# Mutating an antibody Fv against glycerol dehydratase

Target, glycerol dehydratase from Bacillota (possibly a single domain): MIIKKPSIFIYTNEPDSAALKETCAGIEEEGLFFELKEMEKSALDELAWHAANDSMLGSGIGIRGNHIALQMRGLDKGYNIQSYQNPTKEQCRKLGANSARAIKKLAFKE

Starting Fv, heavy (HC) and light (LC) chains each numbered sequentially: VH: DVQLQESGPGLVKPSQSLSLTCTVTGYSITSYGDFNWIRQFPGNKLEWMGYIDFKGITAYNPSLKSRISITRDTSKNQFFLQLNSVTTEDTATYYCAIFRTRPQYWGQGTLVTVSA VL: DIVLTQSPTIMSVSPGEKVTLTCSASSSVAKVLLYWYQQKPGSSPKVWIYSASNLASGVPARFSGSGSGTSYSLTISSMEAEDAASYFCLQRSPLSSTFGGGTKLELK

Computed backbone of the complex, before any changes:
């Protein structure tokens, strides 16, 4: 029997490489798994929403260029938990950590 | 028009299980959303108990996690609450509700009394 | 879990006065996960404000919501008799829901 490890999903479209790297580091810092998938051209809100709803953990991140969003299953498209345009490395790191902290039921980093 | 109706026994003895059904019309339980159980105690405090979502994934209040089960029957468009090992502290009005960012739909509630 | 504190438990207000109800969280809550409900005796709760500041359909314009992080408010610019009810805040983060204890708003 093969069991897939539950993961936070990160759906990307031409992501800024520093933003992606820091986001992944934030998730790793919190000790959870993530899966990356480059998607066809899509709006940020579509990327984030589908990432969250495709994840067994219900936590997902969209990155389109220099725009990043954290989403959870159960929220409507566009009603993101956090989003940033032109985020700093620190913002990306915290958003990544928060995607995992949502699963761990811990307070979000601001 | 979306309607939710709670049904089940109004009286349950301590140590037994409480079982309730939410019957949903006008909205499919496989449509996007969370299908929740909420209870309101004497004195008006509200407690979120848990949900089953449109994919069948559950989430539970940690305080209830050892005794709660939420299931569904998609062919009947119903979802169910089971709460095991009840005490008089579980006496409350039980609501079912559909949650999205917007809209939300609530049932009218059903009183369940736990008494010897 | 995140604890939501609403105080006072009961508030009496004269017609026409401004009302501010508060909801304090033990840790930061995203605005999109913060809800306000109105409940009248004999009825189920009704969503009054969603995503911290958006009025639900049919809610009078005299109501507003504001706040972020650990501090949220529901404001009535001018109290009307029909506004007397219990008001609850709710948060849905992280993947669980917690209600505040409620404030009963009475007409003086």
């Amino acid at each position: 029997m093969i069991i897939k490890k539950p993961s936070i999903f990160i759906y990307t479209n031409e992501p800024d490489s520093a933003a992606l790297k820091e986001t992944c580091a934030g998730i790793e810092e919190e000790g959870l798994f993530f899966e990356l998938k480059e998607m066809e051209k899509s709006a940020l809100d579509e990327l984030a929403w589908h990432a969250a709803n495709d994840s067994m953990l219900g936590s997902g991140i969209g990155i389109r260029g220099n725009h990043i969003a954290l989403q959870m299953r159960g929220l409507d498209k566009g009603y993101n938990i956090q989003s940033y345009q032109n985020p700093t490395k620190e913002q990306c790191r915290k958003l990544g950590a928060n995607s995992a902290r949502a699963i761990k039921k811990l307070a979000f980093k601001e | 028009d979306v309607q939710l109706q709670e049904s089940g026994p109004g009286l349950v003895k301590p140590s037994q299980s409480l079982s309730l059904t939410c019957t949903v019309t006008g909205y499919s339980i496989t449509s996007y959303g969370d299908f929740n159980w909420i209870r309101q105690f004497p004195g008006n405090k509200l407690e979120w108990m848990g949900y089953i979502d449109f994919k069948g994934i559950t989430a539970y209040n940690p305080s209830l996690k050892s005794r709660i089960s939420i299931t569904r029957d998609t062919s009947k468009n119903q979802f169910f609450l089971q709460l095991n090992s009840v005490t008089t502290e579980d006496t409350a009005t039980y609501y079912c509700a559909i949650f999205r960012t917007r809209p939300q739909y609530w049932g009218q509630g059903t009183l369940v009394t736990v008494s010897a | 879990d995140i604890v939501l504190t609403q105080s006072p438990t009961i508030m009496s207000v004269s017609p026409g006065e401004k009302v501010t109800l508060t909801c304090s969280a033990s840790s930061s809550v995203a605005k999109v996960l913060l809800y306000w409900y109105q409940q009248k005796p004999g009825s189920s709760p009704k969503v009054w404000i969603y995503s911290a500041s958006n009025l639900a359909s049919g809610v009078p314009a005299r109501f507003s919501g504001s706040g972020s992080g650990t501090s949220y408010s529901l404001t009535i610019s001018s109290m009307e008799a029909e506004d007397a009810a219990s008001y609850f805040c709710l948060q849905r983060s992280p993947l669980s829901s917690t209600f505040g204890g409620g404030t009963k708003l009475e007409l003086k």

All structures and outcomes here are model predictions, and none was measured experimentally.

## 1. LC serine 27 to alanine

Ser27, in CDR-L1, only grazed target Ala107. The variant was predicted to preserve affinity. Alanine packed against Ala107, but the hydroxyl seemed dispensable and the small nonpolar contact brought no clear benefit. The starting design remained the current lead.

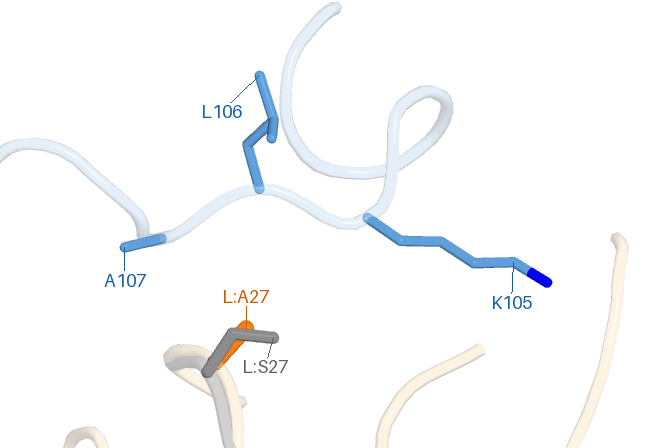
LC serine 27 to alanine near target Lys105, Leu106 and Ala107, with the old binder laid onto the new pose (old side chain gray, new orange, target blue). In every panel, a dashed line is a polar contact in that particular model; some don't hold up in repeat predictions, and the text doesn't count them.

## 2. HC arginine 102 to lysine

Arg102, in CDR-H3, brushed target Asp76 and Tyr79. Taken on its own, the mutation appeared binding-neutral in the model and was not kept. Lysine packed on Tyr79, and arginine's guanidinium group had apparently contributed little.

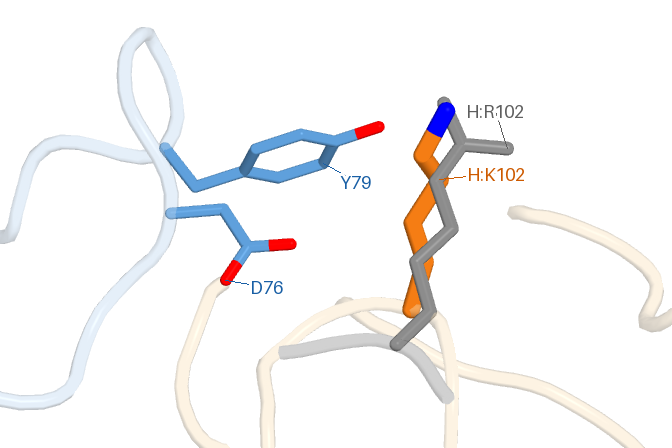
HC arginine 102 to lysine, with target Asp76 and Tyr79.

## 3. LC serine 28 to glycine

Ser28, in CDR-L1, hydrogen-bonded to target Glu110. The variant was expected to keep about the affinity of the current lead, which stayed in place. Glycine gave up the bond and made only faint contact with target Ala107. A bond to the target's last residue, which may be mobile, was probably worth little.

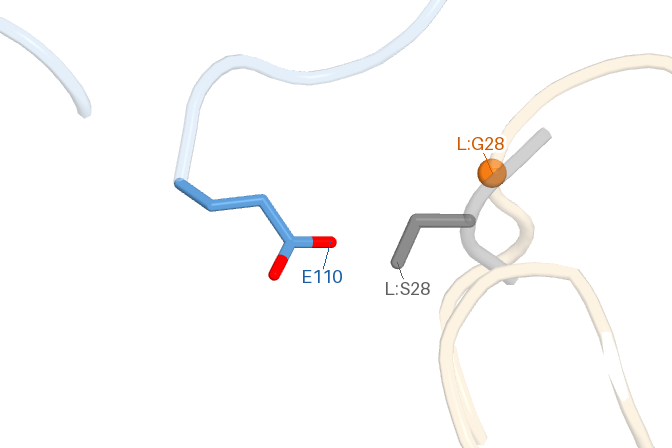
LC serine 28 to glycine, with target Glu110.

## 4. HC threonine 101 to histidine

Thr101, in CDR-H3, hydrogen-bonded to the backbone of target Asp76 and packed on Asp76 and Tyr79. The variant was modelled as binding less strongly than the current lead and was dropped.

Histidine packed on target Leu75, Asp76 and Tyr79 and made a backbone-to-backbone bond with Gly74, but the bond to Asp76 was gone. Neighbors shifted too: HC Arg102 gained a salt bridge to target Asp76, while HC Tyr32 lost its packing on target Leu75 and LC Tyr50 left target Tyr79. The new contacts apparently could not replace a small hydroxyl side chain fitted to this loop.

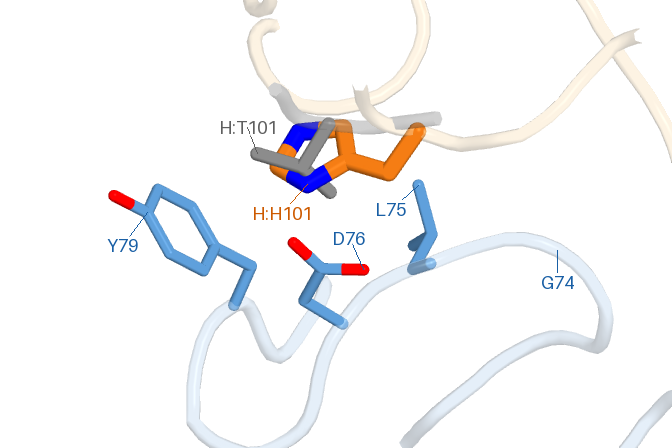
HC threonine 101 to histidine, with target Gly74, Leu75, Asp76 and Tyr79.

## 5. HC aspartate 53 to tyrosine

Asp53, in CDR-H2, formed a salt bridge with target Arg73. With tyrosine, predicted affinity fell sharply, and the mutation was discarded. Tyrosine packed on Arg73 and hydrogen-bonded to target Asn53, while HC Tyr32 lost its packing on that asparagine. A bulky, uncharged ring likely both crowded its neighbor and removed negative charge beside the arginine.

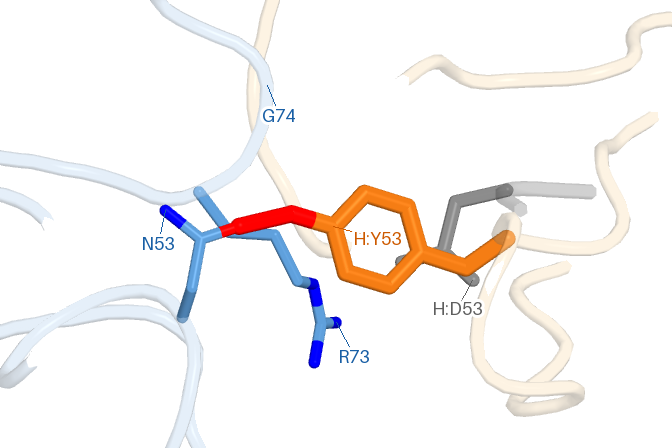
HC aspartate 53 to tyrosine, with target Asn53, Arg73 and Gly74.

## 6. HC threonine 101 to isoleucine

Thr101 lay against target Asp76 and Tyr79, bonded to the Asp76 backbone. The variant was predicted to lower affinity greatly and was not kept. The model could not place it on the target with confidence. Isoleucine shares threonine's branching but is larger and lacks the hydroxyl, so shape alone seemed insufficient.

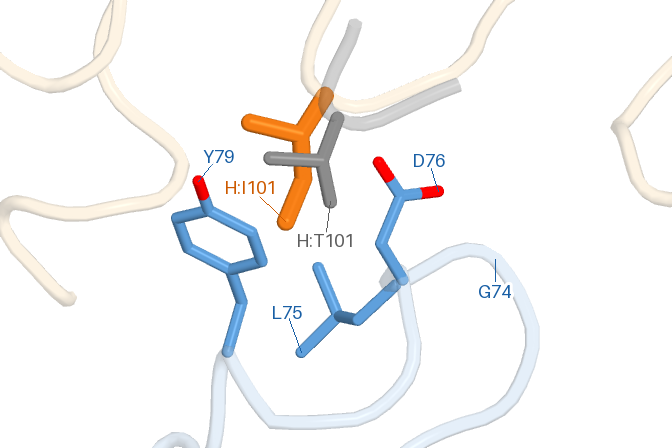
HC threonine 101 to isoleucine, with target Gly74, Leu75, Asp76 and Tyr79.

## 7. HC phenylalanine 54 to serine

Phe54, in CDR-H2, only skimmed target Asn53 and Arg73. By itself, the mutation appeared to disfavor binding in the prediction, and it was dropped. Serine made no lasting target contact, HC Tyr32 lost its packing on target Asn53, and LC Leu33 came off target Ile81. The ring may have mattered mainly by supporting nearby binder residues.

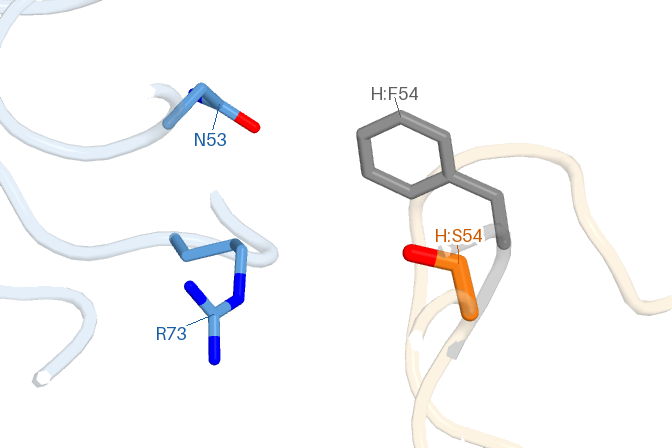
HC phenylalanine 54 to serine, with target Asn53 and Arg73.

## 8. HC threonine 101 to alanine

This mutation trimmed the side chain that bonded to the target Asp76 backbone and packed on Tyr79. The variant was expected to lose much of its affinity and was set aside. No reliable pose emerged. Since smaller and larger replacements had all done worse, the precisely placed hydroxyl was the likeliest requirement.

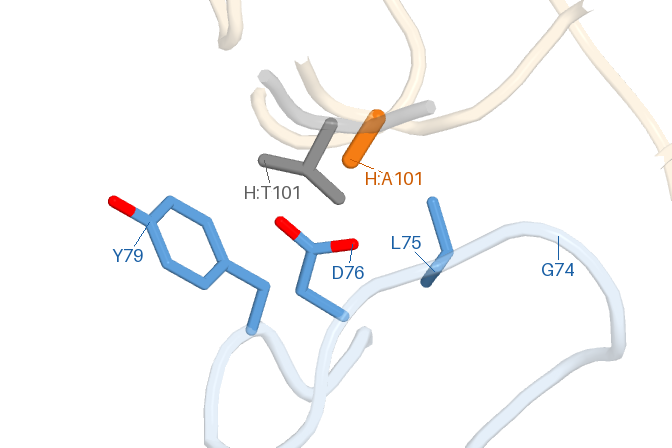
HC threonine 101 to alanine, with target Gly74, Leu75, Asp76 and Tyr79.

## 9. LC leucine 33 to asparagine

Leu33, in CDR-L1, packed on target Leu75 and Ile81. The variant was computed to bind far less strongly than the current lead and was dropped. Its position on the target became uncertain. Asparagine is close to leucine in size, but its amide would probably shed water against this hydrophobic patch without finding a bonding partner.

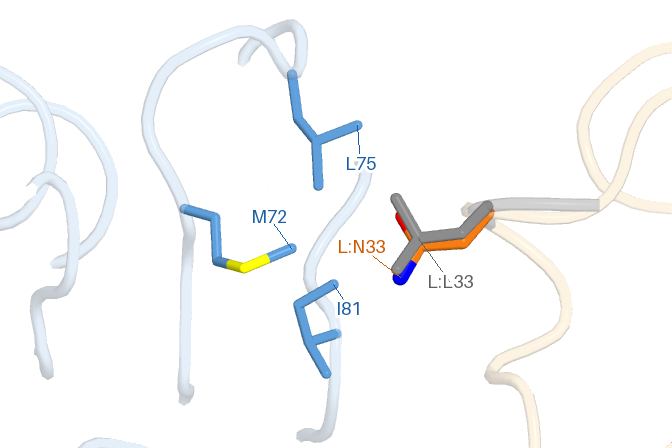
LC leucine 33 to asparagine, laid onto the earlier design's pose, with target Met72, Leu75 and Ile81.

## 10. HC phenylalanine 54 to isoleucine

Here a branched aliphatic side chain replaced the ring that grazed target Asn53 and Arg73. Predicted affinity fell, and the current lead stood. Isoleucine held no stable target contact. HC Asp53 gained packing on target Arg73, but HC Tyr32 lost its packing on target Asn53 and Gly74 and its bond to the Gly74 backbone. As with serine, Tyr32 suffered, suggesting that its support took more than hydrophobicity.

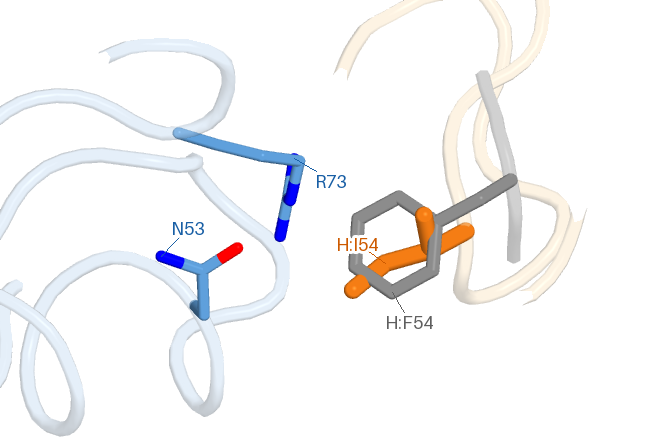
HC phenylalanine 54 to isoleucine, with target Asn53 and Arg73.

## 11. LC proline 94 to glutamate

Pro94, in CDR-L3, had no consistent contact with the target. The variant was predicted to be strongly affinity-lowering and was not kept. It yielded no dependable pose, and lost contacts could not explain the result. Proline may have held the loop's shape, or a charge may have been unwelcome near target Leu57, Met72 and Ile103.

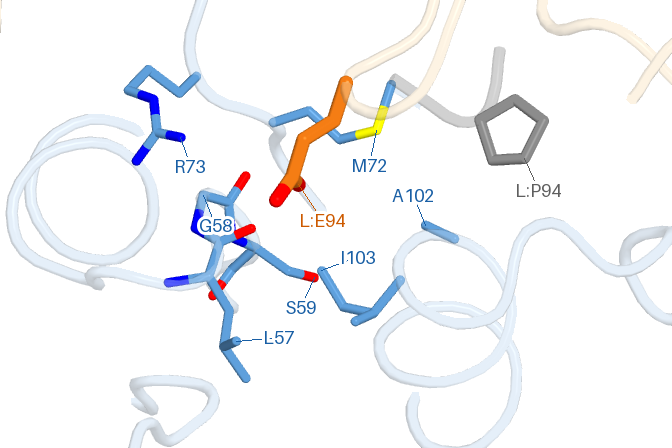
LC proline 94 to glutamate, laid onto the earlier design's pose, with target residues including Leu57, Met72, Arg73 and Ile103.

## 12. HC arginine 100 to glycine

Arg100, in CDR-H3, formed a salt bridge with target Asp76. On its own, the mutation appeared to disfavor binding heavily in the model and was discarded. The complex could no longer be modelled confidently. Glycine removed the charge pair and may also have loosened the loop carrying HC Thr101.

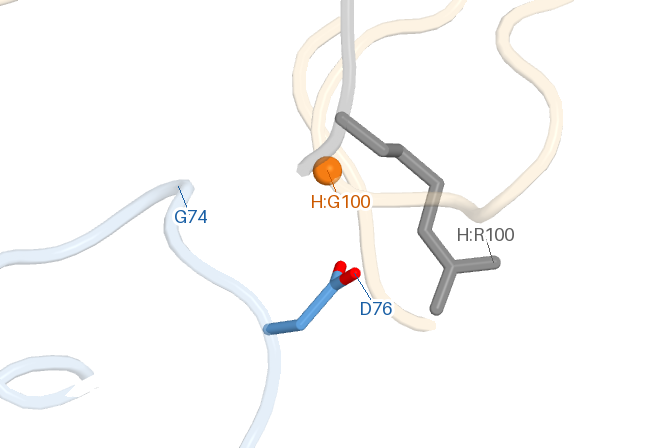
HC arginine 100 to glycine, with target Gly74 and Asp76.

## 13. HC lysine 55 to histidine

Lys55, in CDR-H2, hydrogen-bonded to the backbone of target Asn53. The variant was expected to lose affinity and was not carried forward. Histidine merely brushed target Asn53 and Arg73. Shorter and mostly uncharged, it probably could not reach the backbone as lysine's amine had.

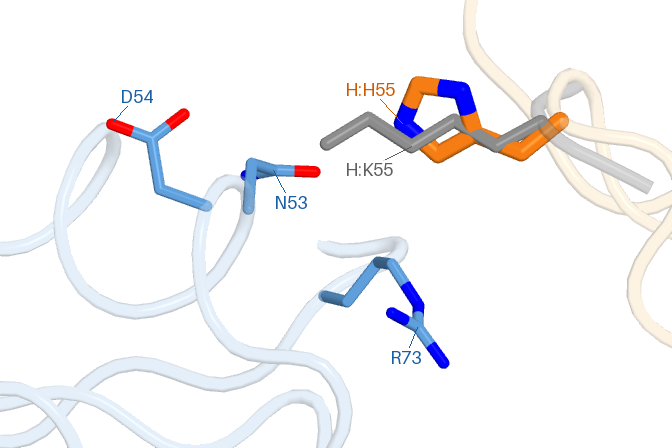
HC lysine 55 to histidine, with target Asn53, Asp54 and Arg73.

## 14. HC aspartate 53 to glutamate

This mutation lengthened the acid that paired with target Arg73. The variant was modelled as binding about as strongly as the current lead, which was retained. Glutamate packed on Arg73 without the salt bridge, while HC Ile57 gained packing on target Met56 and LC Pro94 on target Gly58. Set beside the tyrosine result, this suggested that charge or modest size mattered more than the exact bridge.

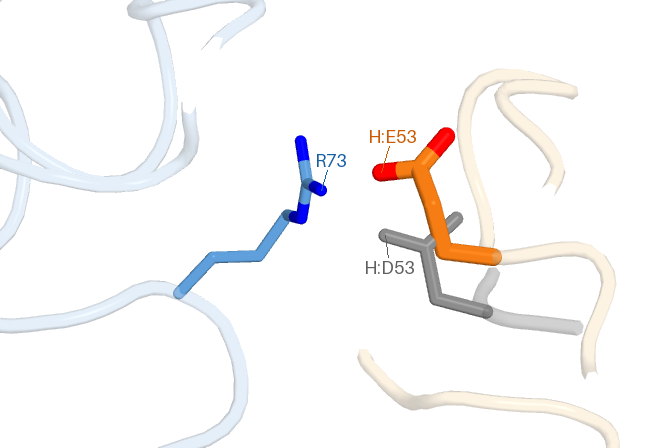
HC aspartate 53 to glutamate, with target Arg73.

## 15. HC arginine 102 to glutamate

This mutation reversed the charge of a residue that lightly touched target Asp76 and Tyr79. Predicted affinity stayed about where it was, and the current lead was unchanged. Glutamate only grazed Asp76. Tolerance of either charge suggested that this position lay outside the core of the interface.

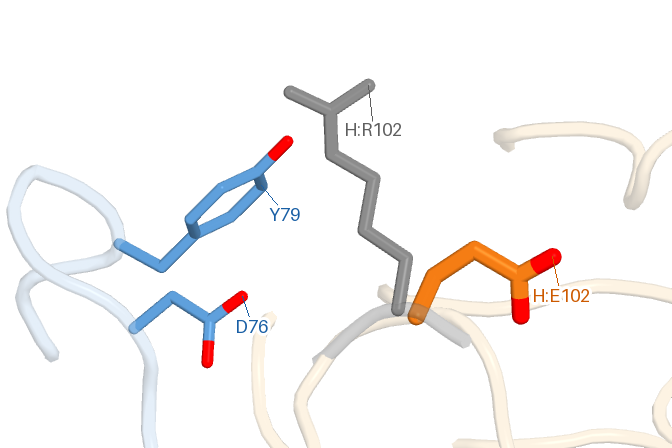
HC arginine 102 to glutamate, with target Asp76 and Tyr79.

## 16. HC isoleucine 57 to glycine

Ile57, in CDR-H2, made slight contact with target Arg73. The variant was predicted to enhance affinity and became the current lead. Glycine had no persistent target contact, but HC Asp34 gained a salt bridge to target Arg73 and LC Pro94 packed on target Ile103, although LC Tyr50 came off target Tyr79. Removing the side chain may have given Arg73 room to settle between HC Asp34 and Asp53.

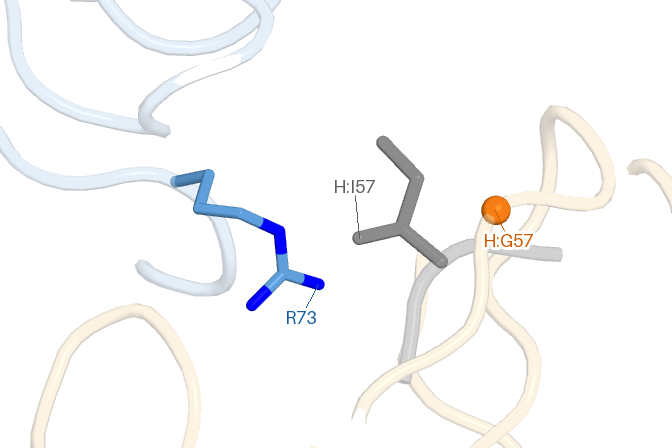
HC isoleucine 57 to glycine, with target Arg73.

## 17. HC phenylalanine 99 to tryptophan

Phe99, in CDR-H3, made no regular contact with the target. Added to the Gly57 design, the mutation appeared to favor binding in the model, and the variant became the current lead.

Tryptophan also stayed clear of the target. LC Ile2 gained packing on target Lys105 and LC Val32 on target Tyr79, while LC Ala30 moved from target Ile81 to Phe108. HC Thr101 lost a bond from its own backbone to target Asp76 but kept its side-chain bond. The larger ring may have adjusted how the binder's chains sat together, though the contacts did not establish a cause.

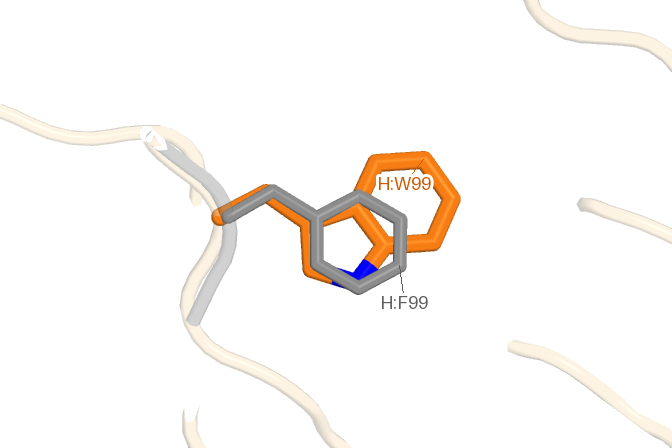
HC phenylalanine 99 to tryptophan, with no target residue close enough to be drawn.

## The final design and what the target wants

The best design carried HC isoleucine 57 to glycine and HC phenylalanine 99 to tryptophan. It had a confidently modelled interface and was predicted to bind far better than the start.

Final sequence: VH: DVQLQESGPGLVKPSQSLSLTCTVTGYSITSYGDFNWIRQFPGNKLEWMGYIDFKGGTAYNPSLKSRISITRDTSKNQFFLQLNSVTTEDTATYYCAIWRTRPQYWGQGTLVTVSA VL: DIVLTQSPTIMSVSPGEKVTLTCSASSSVAKVLLYWYQQKPGSSPKVWIYSASNLASGVPARFSGSGSGTSYSLTISSMEAEDAASYFCLQRSPLSSTFGGGTKLELK

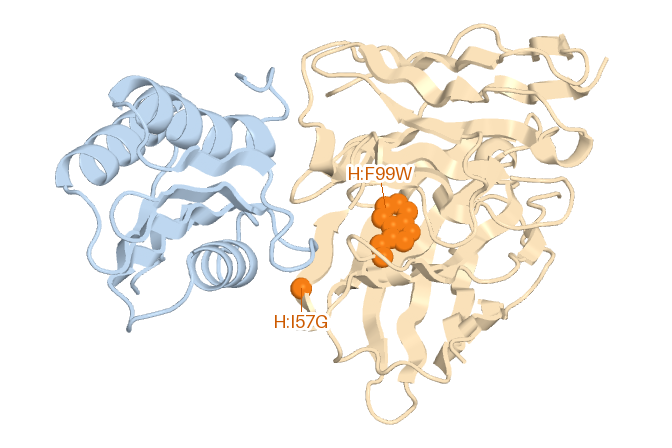
The whole final complex, with the target pale blue, the binder pale orange and side chains that differ from the start as orange spheres.

The predictions favored a close grip on the target loop from Arg73 to Tyr79. Target Asp76 called for arginine at HC 100 and threonine at HC 101. Target Arg73 suited acids at HC 34 and 53, with glycine at HC 57. The patch of target Met72, Leu75 and Ile81 suited hydrophobic leucine at LC 33, while proline at LC 94 ended up against target Gly58, Met72, Ala102 and Ile103. Lysine at HC 55 reached the target Asn53 backbone and Asp54. HC Tyr32, never mutated, spanned target Trp49, Asn53, Gly74 and Leu75.

Residues with little or no direct contact also counted, with phenylalanine favored at HC 54 and tryptophan at HC 99. LC 27, LC 28 and HC 102 tolerated the mutations tried in the starting design. The predictions argued against replacing HC Arg100, Thr101 or Lys55, putting a bulky neutral ring at HC 53, removing the ring at HC 54, or bringing a polar group to LC 33 or a charge to LC 94.